# Tuning a minibinder against an amidohydrolase-related protein

The target was an amidohydrolase-related domain-containing protein from Actinomycetota, possibly one domain of a longer chain. Its binding site spanned helices and loops, mixing greasy side chains with charged ones and exposed backbone.

Target sequence: MTTIEAPRAAGTSDPRKTGIIDSDVHPNFVNGIRDLTPYMTETWKNRLGVSGEDWAKGMAAAQFTLPLDYLYINSAGAYREDAARPGMPPATDPDFTAQHLLDTHGIYRAVLLAGQCLGIGAMPDGMVAATIASAYNEWMCERWLQNDVRWRGALCIAPQDPEAAVAEIDRVAKRDGIVAVFMPLGQILMGEKHYWPIYEACARHELPLVVHPSGTENVFAKAPQMAGTPTFYLEWHTALGQIHQSNTLSMICHGVFEKFPELKYIIAEGGFLWALEVMWKLDRDWKGLRNEVPWLTRPPSEYLLDHIRFTTQPFIEPHDPTHVAPLMEMLHADRTLMFSSDYPHWDFDNPDRSLQAVSKELRHKIMVETPRAVYGDRLD

Starting minibinder: MLIDKVLASDDFNDEEKAYLKSVYDKAGNTRAFLFVFFFGAAPGDPYFRWKLQKKMSKFLIKLRF

A model of the two together, with the target as the first chain:
């Protein structure tokens, strides 16, 4: 596969200054987990029930890996029909996906986040999750990153097993095209020491850590989240920010960003307007409660602004467009927001039409400058 | 139980019902069936399966009411 250059602009052709970066694109398996079998040992293929013709016996053991409610929450979030072709489900073909997304919209780089592996953090068996994450990383590198230089990847890890996660980061981080670490959501709040080896590895490799909704938010018994299983997809989709707000509070208050001052943390598709209340309430309460968290040497909002970035899809606007600019100012959107499409999902944000209520200057920062600052030269 | 509701429903045609029944019978129970069908290694044409996964997701939401 030859490298495809971004379309040239009139007068200048420096794509580093003008090229759109899409921070949330999901590659999909043609045949589910069986696409990953070339990257697994025979022992693990037998464990997962994907070896040979007797797939059902192995998969009977796998029935304990995810709660029943996980799989049907997303019925209304079906993919865009035009992302599919006969014989090819959406986002399963890197060539067609490059044509349909990257060529059409002039995207310079797109960051791949695990699609069908988004939910592996909910697996009770961390060794299974780690094996799947490792196989996904090999698959992503081979099938997508080697296919077109415009694809960049977030390497996937198993949050249940920090030792295995660190080993996986160390193994994959230096591969061409890796720009981030994708950590599936897990049961433990993200400020807890359980994750700190992962944060150390991200910081040591200068890789941002990215999280993304998965449909598993409701199955975690210990984390603050929705009380129970949502009845409607609308409930679940609107409430996605709850777990991210909880994890943000946890990371800041535990001093993760004091301990790892180089760490960047990207919240993909988790919403961002709730961050205003987090910043305001944390700063207010910190003045009176700082003896609980003496390691925080600054107002807590400063850690959010310095370390946390939010992808924009689905871009949430006030009903009155005159309120957009003040909200963007309060959010420091020139530093905190990064464009994303969430291709191939139904609520895809079109790079050509998104952010129209945002000034041209701010839109350029969101689409180009901020993601470049976060991912760095690994984008190139 | 879930498979019985699928087989009784007009939401699925005969080919879809036969496929889902065959996956269910090999999986042995509802929990394994859902895992294998949505995430695992269920056999068959991937485009047919993807369209059917969409139908099944909508059907499962219908059953909540």
């Amino acid at each position: 596969m030859t490298t495809i250059e971004a379309p040239r602009a009139a007068g200048t052709s420096d794509p580093r200054k003008t090229g759109i970066i899409d921070s949330d694109v999901h590659p999909n398996f043609v045949n589910g987990i069986r696409d990953l079998t070339p990257y697994m040992t025979e022992t693990w293929k037998n464990r997962l029930g994907v070896s040979g013709e007797d797939w059902a016996k192995g998969m009977a053991a796998a029935q304990f890996t995810l709660p029943l409610d996980y799989l049907y929450i997303n019925s209304a979030g079906a993919y865009r029909e035009d992302a599919a072709r006969p014989g090819m489900p959406p986002a399963t073909d890197p060539d067609f996906t490059a044509q349909h997304l990257l060529d059409t919209h002039g995207i310079y780089r797109a960051v791949l986040l695990a699609g069908q592996c988004l939910g592996i953090g909910a697996m009770p068996d961390g060794m299974v999750a780690a094996t799947i994450a490792s196989a996904y990383n090999e698959w992503m590198c081979e099938r997508w990153l080697q296919n077109d230089v415009r694809w960049r990847g977030a390497l996937c890890i198993a949050p249940q097993d920090p030792e295995a996660a660190v080993a996986e980061i160390d193994r994959v981080a230096k591969r061409d095209g890796i720009v981030a670490v994708f950590m599936p959501l897990g049961q433990i709040l993200m400020g807890e020491k359980h994750y700190w080896p992962i944060y150390e590895a991200c910081a040591r490799h200068e890789l941002p850590l990215v999280v993304h909704p998965s449909g598993t938010e409701n199955v975690f018994a210990k984390a603050p989240q929705m009380a129970g299983t949502p009845t409607f997809y609308l409930e679940w989709h609107t409430a996605l920010g709850q777990i991210h707000q909880s994890n943000t509070l946890s990371m800041i208050c535990h001093g993760v960003f004091e301990k790892f001052p180089e760490l960047k943390y990207i919240i993909a598709e988790g919403g961002f307007l709730w961050a205003l209340e987090v910043m305001w309430k944390l700063d207010r309460d910190w003045k009176g409660l700082r003896n609980e968290v003496p390691w925080l040497t600054r107002p807590p909002s400063e850690y959010l602004l310095d370390h946390i970035r939010f992808t924009t899809q689905p871009f949430i606007e006030p009903h009155d467009p005159t309120h957009v600019a003040p909200l963007m100012e309060m959010l420091h959107a020139d530093r905190t927001l990064m464009f994303s499409s969430d291709y191939p999902h139904w609520d895809f944000d079109n790079p050509d039409r998104s952010l129209q209520a945002v000034s041209k200057e701010l839109r350029h920062k969101i689409m180009v400058e901020t993601p470049r600052a976060v991912y760095g030269d690994r984008l190139d | 139980m879930l498979i019985d509701k699928v087989l009784a429903s007009d939401d699925f045609n005969d080919e879809e019902k036969a496929y889902l029944k065959s996956v269910y019978d090999k999986a042995g129970n509802t929990r394994a069936f859902l895992f294998v069908f949505f995430f695992g290694a269920a056999p068959g044409d991937p485009y047919f399966r993807w369209k059917l996964q969409k139908k099944m997701s909508k059907f499962l939401i219908k059953l909540r009411f």

Every structure and binding effect here was inferred by computation, and none was observed in a lab. In this design run, a script chose the swaps and applied them to the running best.

## Helix 3 and the ends of helix 4

In the first trial, L34W/L60V appeared to compromise predicted binding. The binder's Leu34, in helix 3, had rested against target Leu68, and its Leu60, in helix 4, against target Tyr72. One grew and the other shrank, but the variant had no reliable pose to show which mattered.

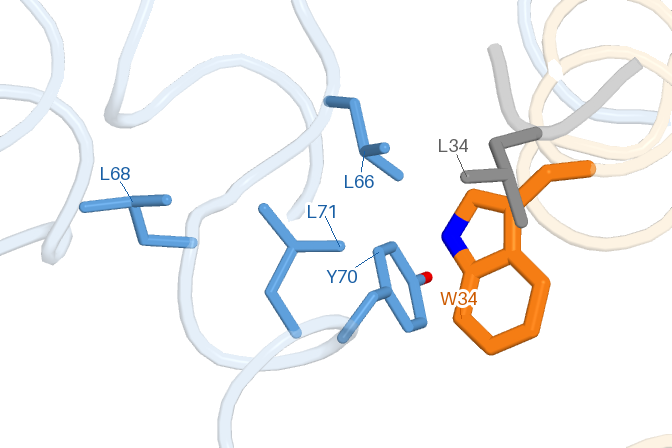
L34W near target Leu68 and Leu71, with the old side chain gray, the new one orange and target residues blue. In every panel, a dashed line is a polar contact in that particular model; the text counts only contacts that most of the models share.

With A27Y/F39L/K58Q, the target was predicted to be held more weakly, and no convincing pose emerged. Binder Ala27 and Lys58 had contributed little contact, whereas Phe39 in helix 3 had touched target Met123 and made a backbone hydrogen bond with Ile33. Losing that ring was a plausible, unproven cause.

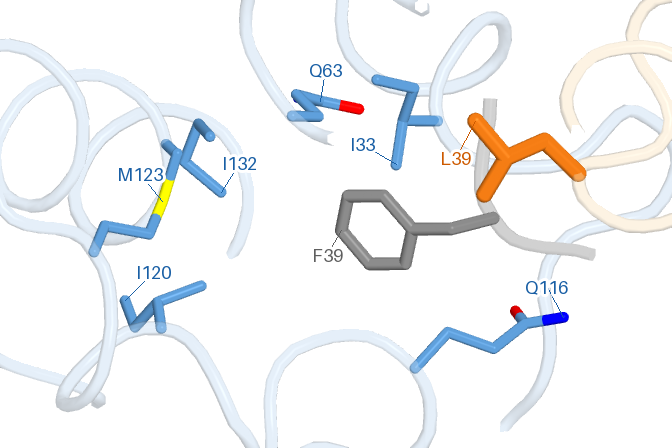
F39L among target Ile33, Gln116, Met123 and Ile132.

The G44D/F65L variant performed on par with the running best in the predictions and was not kept. Both binder loop positions behaved as before: Asp44 only grazed target Asn31, and Leu65 still leaned on target Phe232. Hydrogen bonds from binder Ala41 and Arg49 dropped away without evident cost.

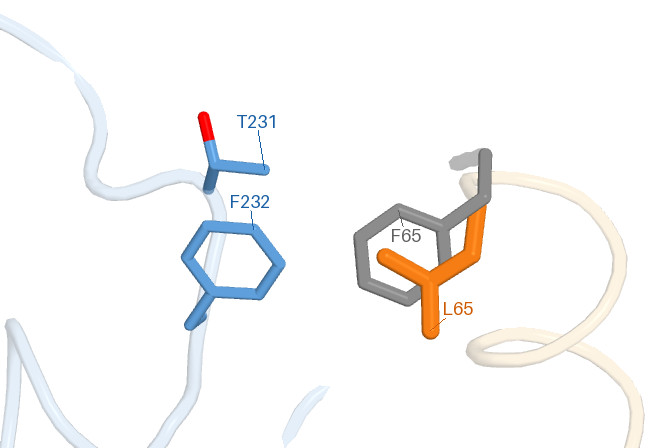
F65L beside target Thr231 and Phe232.

Per the run, F39Y/P43F appeared to weaken binding. It added a hydroxyl to the binder ring beside target Met123 and replaced the rigid loop proline lying against target Trp55. Either could have disturbed the fit, and the uncertain pose could not separate them.

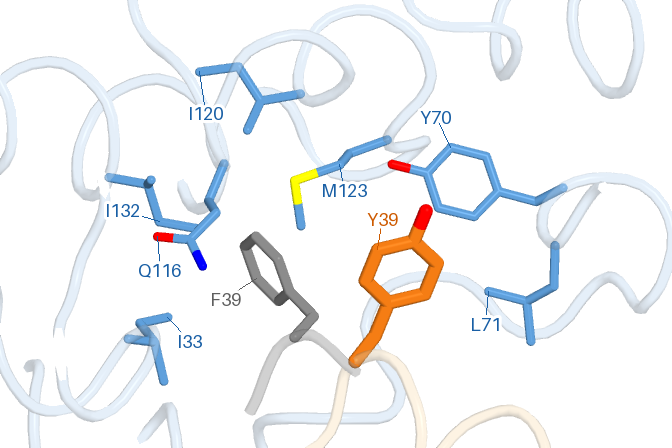
F39Y near target Ile33, Tyr70, Gln116 and Met123.

R31W was expected to hold the target about equally tightly, and was set aside. In binder helix 3, tryptophan covered target Gln63, Phe64 and Leu68 as arginine had, but gave up the hydrogen bond to Gln63's backbone. The broad ring may have compensated for that bond.

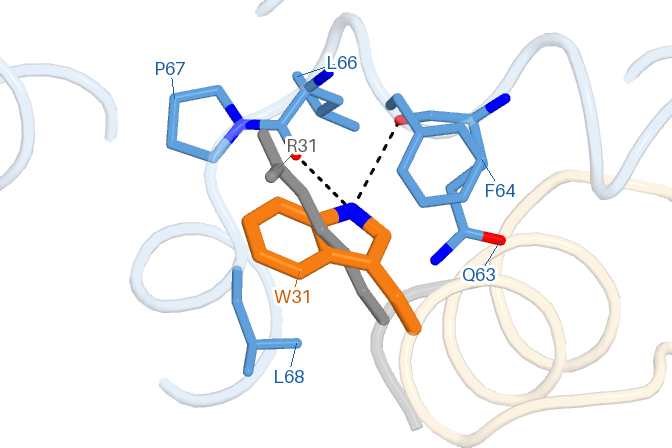
R31W against target Gln63, Phe64 and Leu68.

The R49L variant did worse than the running best in the model, with no dependable pose. Arg49, in binder helix 4, had hydrogen-bonded to target Asn31 and the backbone of Val30. Leucine's side chain can do neither, which probably outweighed any relief from repulsion by nearby target Arg34.

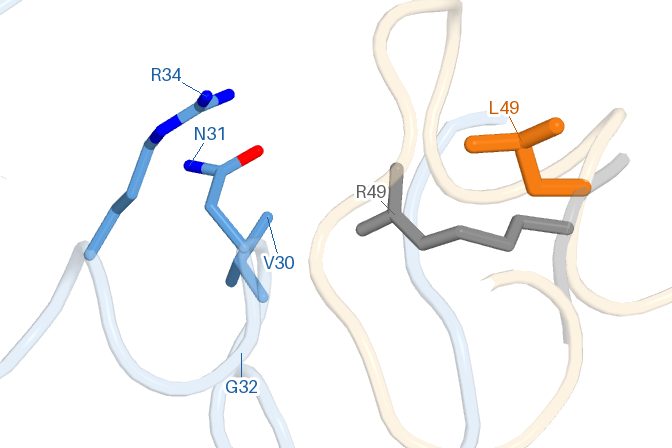
R49L near target Val30, Asn31 and Arg34.

## Around target Ile33 and Leu71

F39W appeared to boost predicted binding and became the running best. Where binder Phe39's side chain had reached target Met123, tryptophan also met Ile33, Leu66, Leu71 and Ile132. It traded the backbone bond with Ile33 for a hydrogen bond to the backbone of target Gln116. A larger ring with its own hydrogen bond donor seemed to suit this mostly hydrophobic pocket.

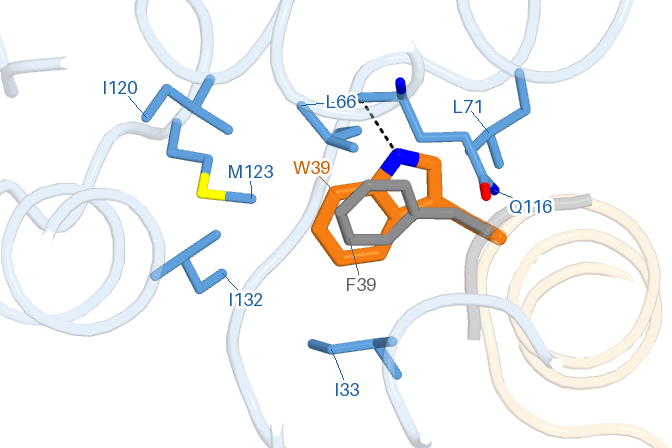
F39W among target Ile33, Leu66, Leu71, Gln116, Met123 and Ile132.

Adopting L34K/A42R/F65S was predicted to loosen the hold greatly, and the model found no trustworthy pose. These binder positions had lain against target Leu68, Trp55 and Thr231/Phe232, respectively. Putting charged or polar groups on largely greasy surfaces was a likely problem, though no swap was tested alone.

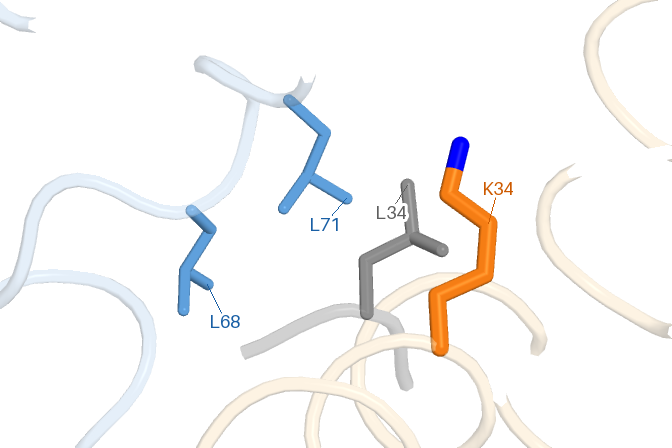
L34K beside target Leu68 and Leu71.

The G40T/L60F variant outperformed the running best in the predictions and replaced it. At the end of binder helix 3, Gly40 had only brushed the target. Threonine nestled against target Ile33 and Val50, apparently filling spare room, and formed a backbone hydrogen bond with Gly32. Binder Phe60 kept leucine's contact with target Tyr72, while Lys26 gained a salt bridge to target Asp54. The credit belonged to the pair.

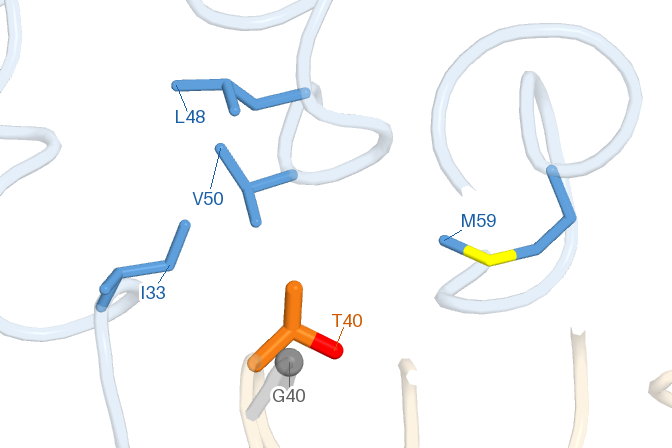
G40T among target Ile33, Leu48, Val50 and Met59.

Per the run, A32S/A41L/F60L appeared to compromise binding severely. Binder Ala32 had sat against target Gln63, and loop residue Ala41 against target Asn31 and Arg34. Leucine at 60 had served in earlier designs, hinting that the alanine sites resisted extra polarity or bulk, but no firm pose supported this.

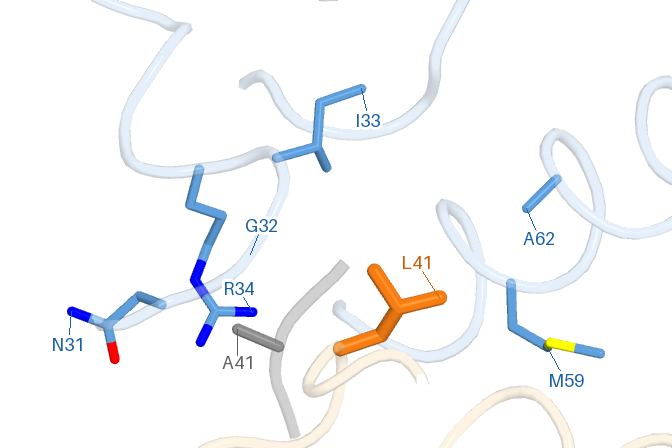
A41L near target Asn31, Gly32, Ile33 and Arg34.

With A32L/F38Y, the expected hold was also much weaker, again without a credible pose. Besides enlarging binder Ala32 next to target Gln63, it added a hydroxyl to Phe38, which had touched target Asn74 and formed a backbone hydrogen bond to Gln116. Crowding at either helix 3 position was possible.

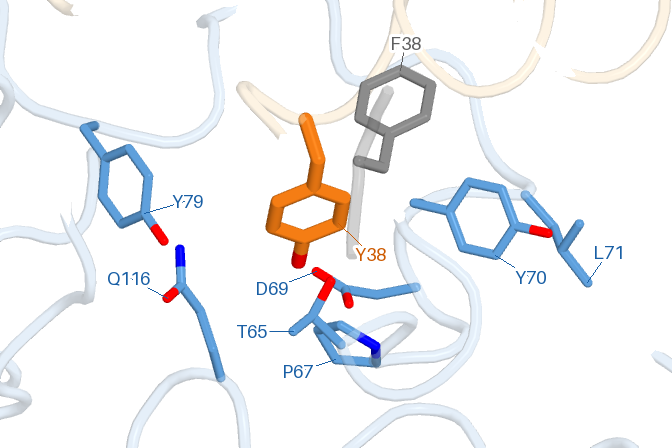
F38Y near target Tyr70, Leu71, Tyr79 and Gln116.

## From target Trp55 to Thr231

The M1S/V36I/F65G variant was predicted to beat the running best and was carried forward. In binder helix 3, Val36 had touched target Trp55, and the longer isoleucine also reached Ala56 and Met59. Binder position 1 stayed clear of the target, while Gly65 surrendered the contact with target Phe232. Fuller packing at 36 was the likeliest explanation, though it was not isolated.

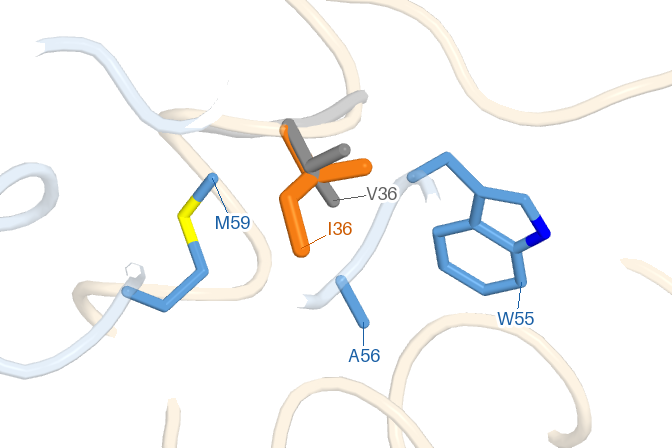
V36I against target Trp55, Ala56 and Met59.

F35E appeared to reduce predicted binding. Phe35, in binder helix 3, had nestled among target Met59, Ala62, Gln63 and Leu71. Glutamate kept all but Ala62 and hydrogen-bonded to the backbones of target Thr65 and Leu66, while binder Phe38 lost its bond to target Gln116. The new bonds probably could not repay the cost of burying a charge in place of a ring.

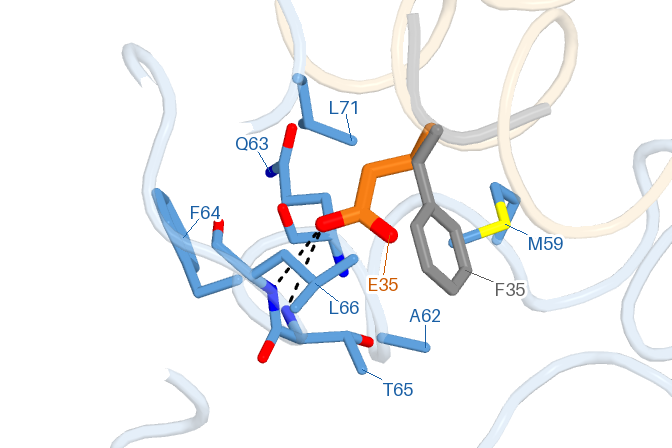
F35E among target Met59, Ala62, Thr65, Leu66 and Leu71.

Under P43M/S57K, the target was predicted to be held far more weakly, with no settled pose. Binder Pro43 had rested on target Trp55, and Ser57, in helix 4, had hydrogen-bonded to target Asn74. Long, flexible replacements may have loosened the loop or overfilled the serine's spot.

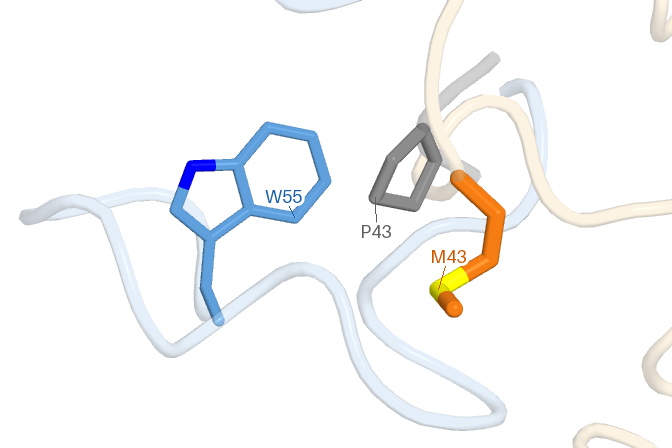
P43M beside target Trp55.

The P43T/R64K variant fell far below the running best in the model, and its pose was unreliable. Lysine kept the charge of binder Arg64, at the end of helix 4, but may have missed its hydrogen bond to target Thr231's backbone. This was also another predicted loss involving binder Pro43, the neighbor of target Trp55, although the proline was never changed alone.

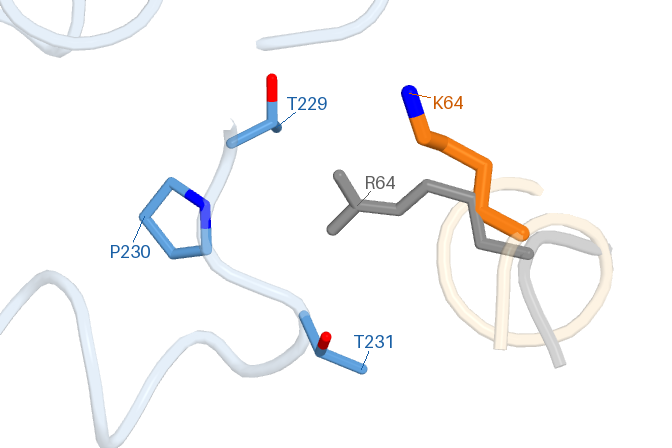
R64K near target Thr229, Pro230 and Thr231, with the variant laid onto the earlier design's pose.

Per the run, R31F/L34F/W39F appeared to weaken binding sharply. Binder Phe31 lost arginine's hydrogen bonds to the backbones of target Gln63 and Leu66, while Phe34 added target Leu68 to its contacts with Leu71 and Tyr72. Binder Phe39 gave up tryptophan's contacts with target Tyr70 and Gln116, though it reached Met123 and Ile132. Undoing the earlier tryptophan gain probably contributed, but need not explain the whole drop.

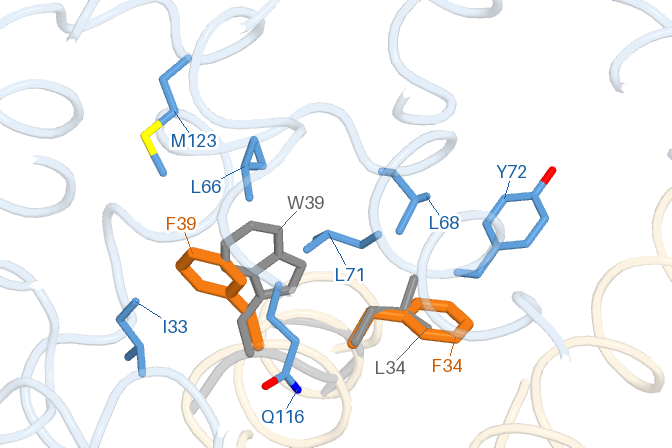
W39F and L34F near target Ile33, Leu68, Leu71, Tyr72, Gln116 and Met123.

## The whole interface

The overall best design combined F39W, G40T/L60F and M1S/V36I/F65G. It was predicted to bind far better than the start, with a confidently modelled interface.

Final minibinder: SLIDKVLASDDFNDEEKAYLKSVYDKAGNTRAFLFIFFWTAAPGDPYFRWKLQKKMSKFFIKLRG

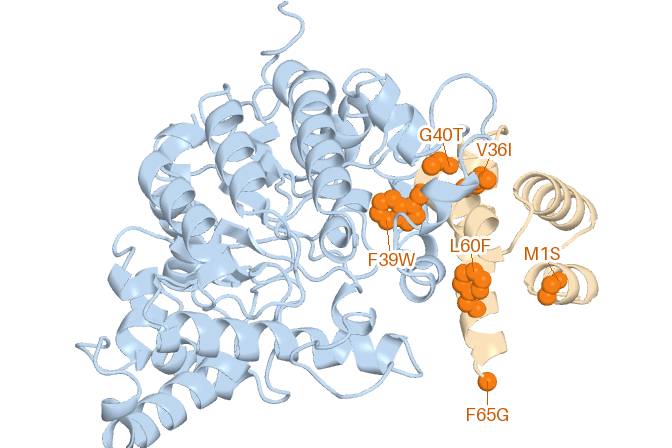
The final complex, with the target pale blue, the binder pale orange and side chains that differ from the start as orange spheres.

The predictions favored a hydrophobic binder helix 3. The clearest preferences were tryptophan at 39, in the pocket by target Ile33 and Leu66, and phenylalanine over glutamate at 35, against target Met59 and Leu71. With less certainty, they favored binder Ile36 by target Trp55, Thr40 by target Val50 and Phe60 on target Tyr72.

Around that core, they favored keeping binder Arg49's hydrogen bonds to target Val30 and Asn31. The best design also retained binder Trp50 against target Tyr79 and Pro89, and Lys51 and Lys54 paired with target Glu81, all untested. Binder position 31 accepted arginine or tryptophan, and 65 seemed not to need a ring.

The predictions argued against burying charge at binder position 35 or stripping the polar group from 49. On the weaker evidence of combined swaps, they also discouraged enlarging the binder's Ala32, Ala41 or Ala42, or replacing its Leu34 or Pro43.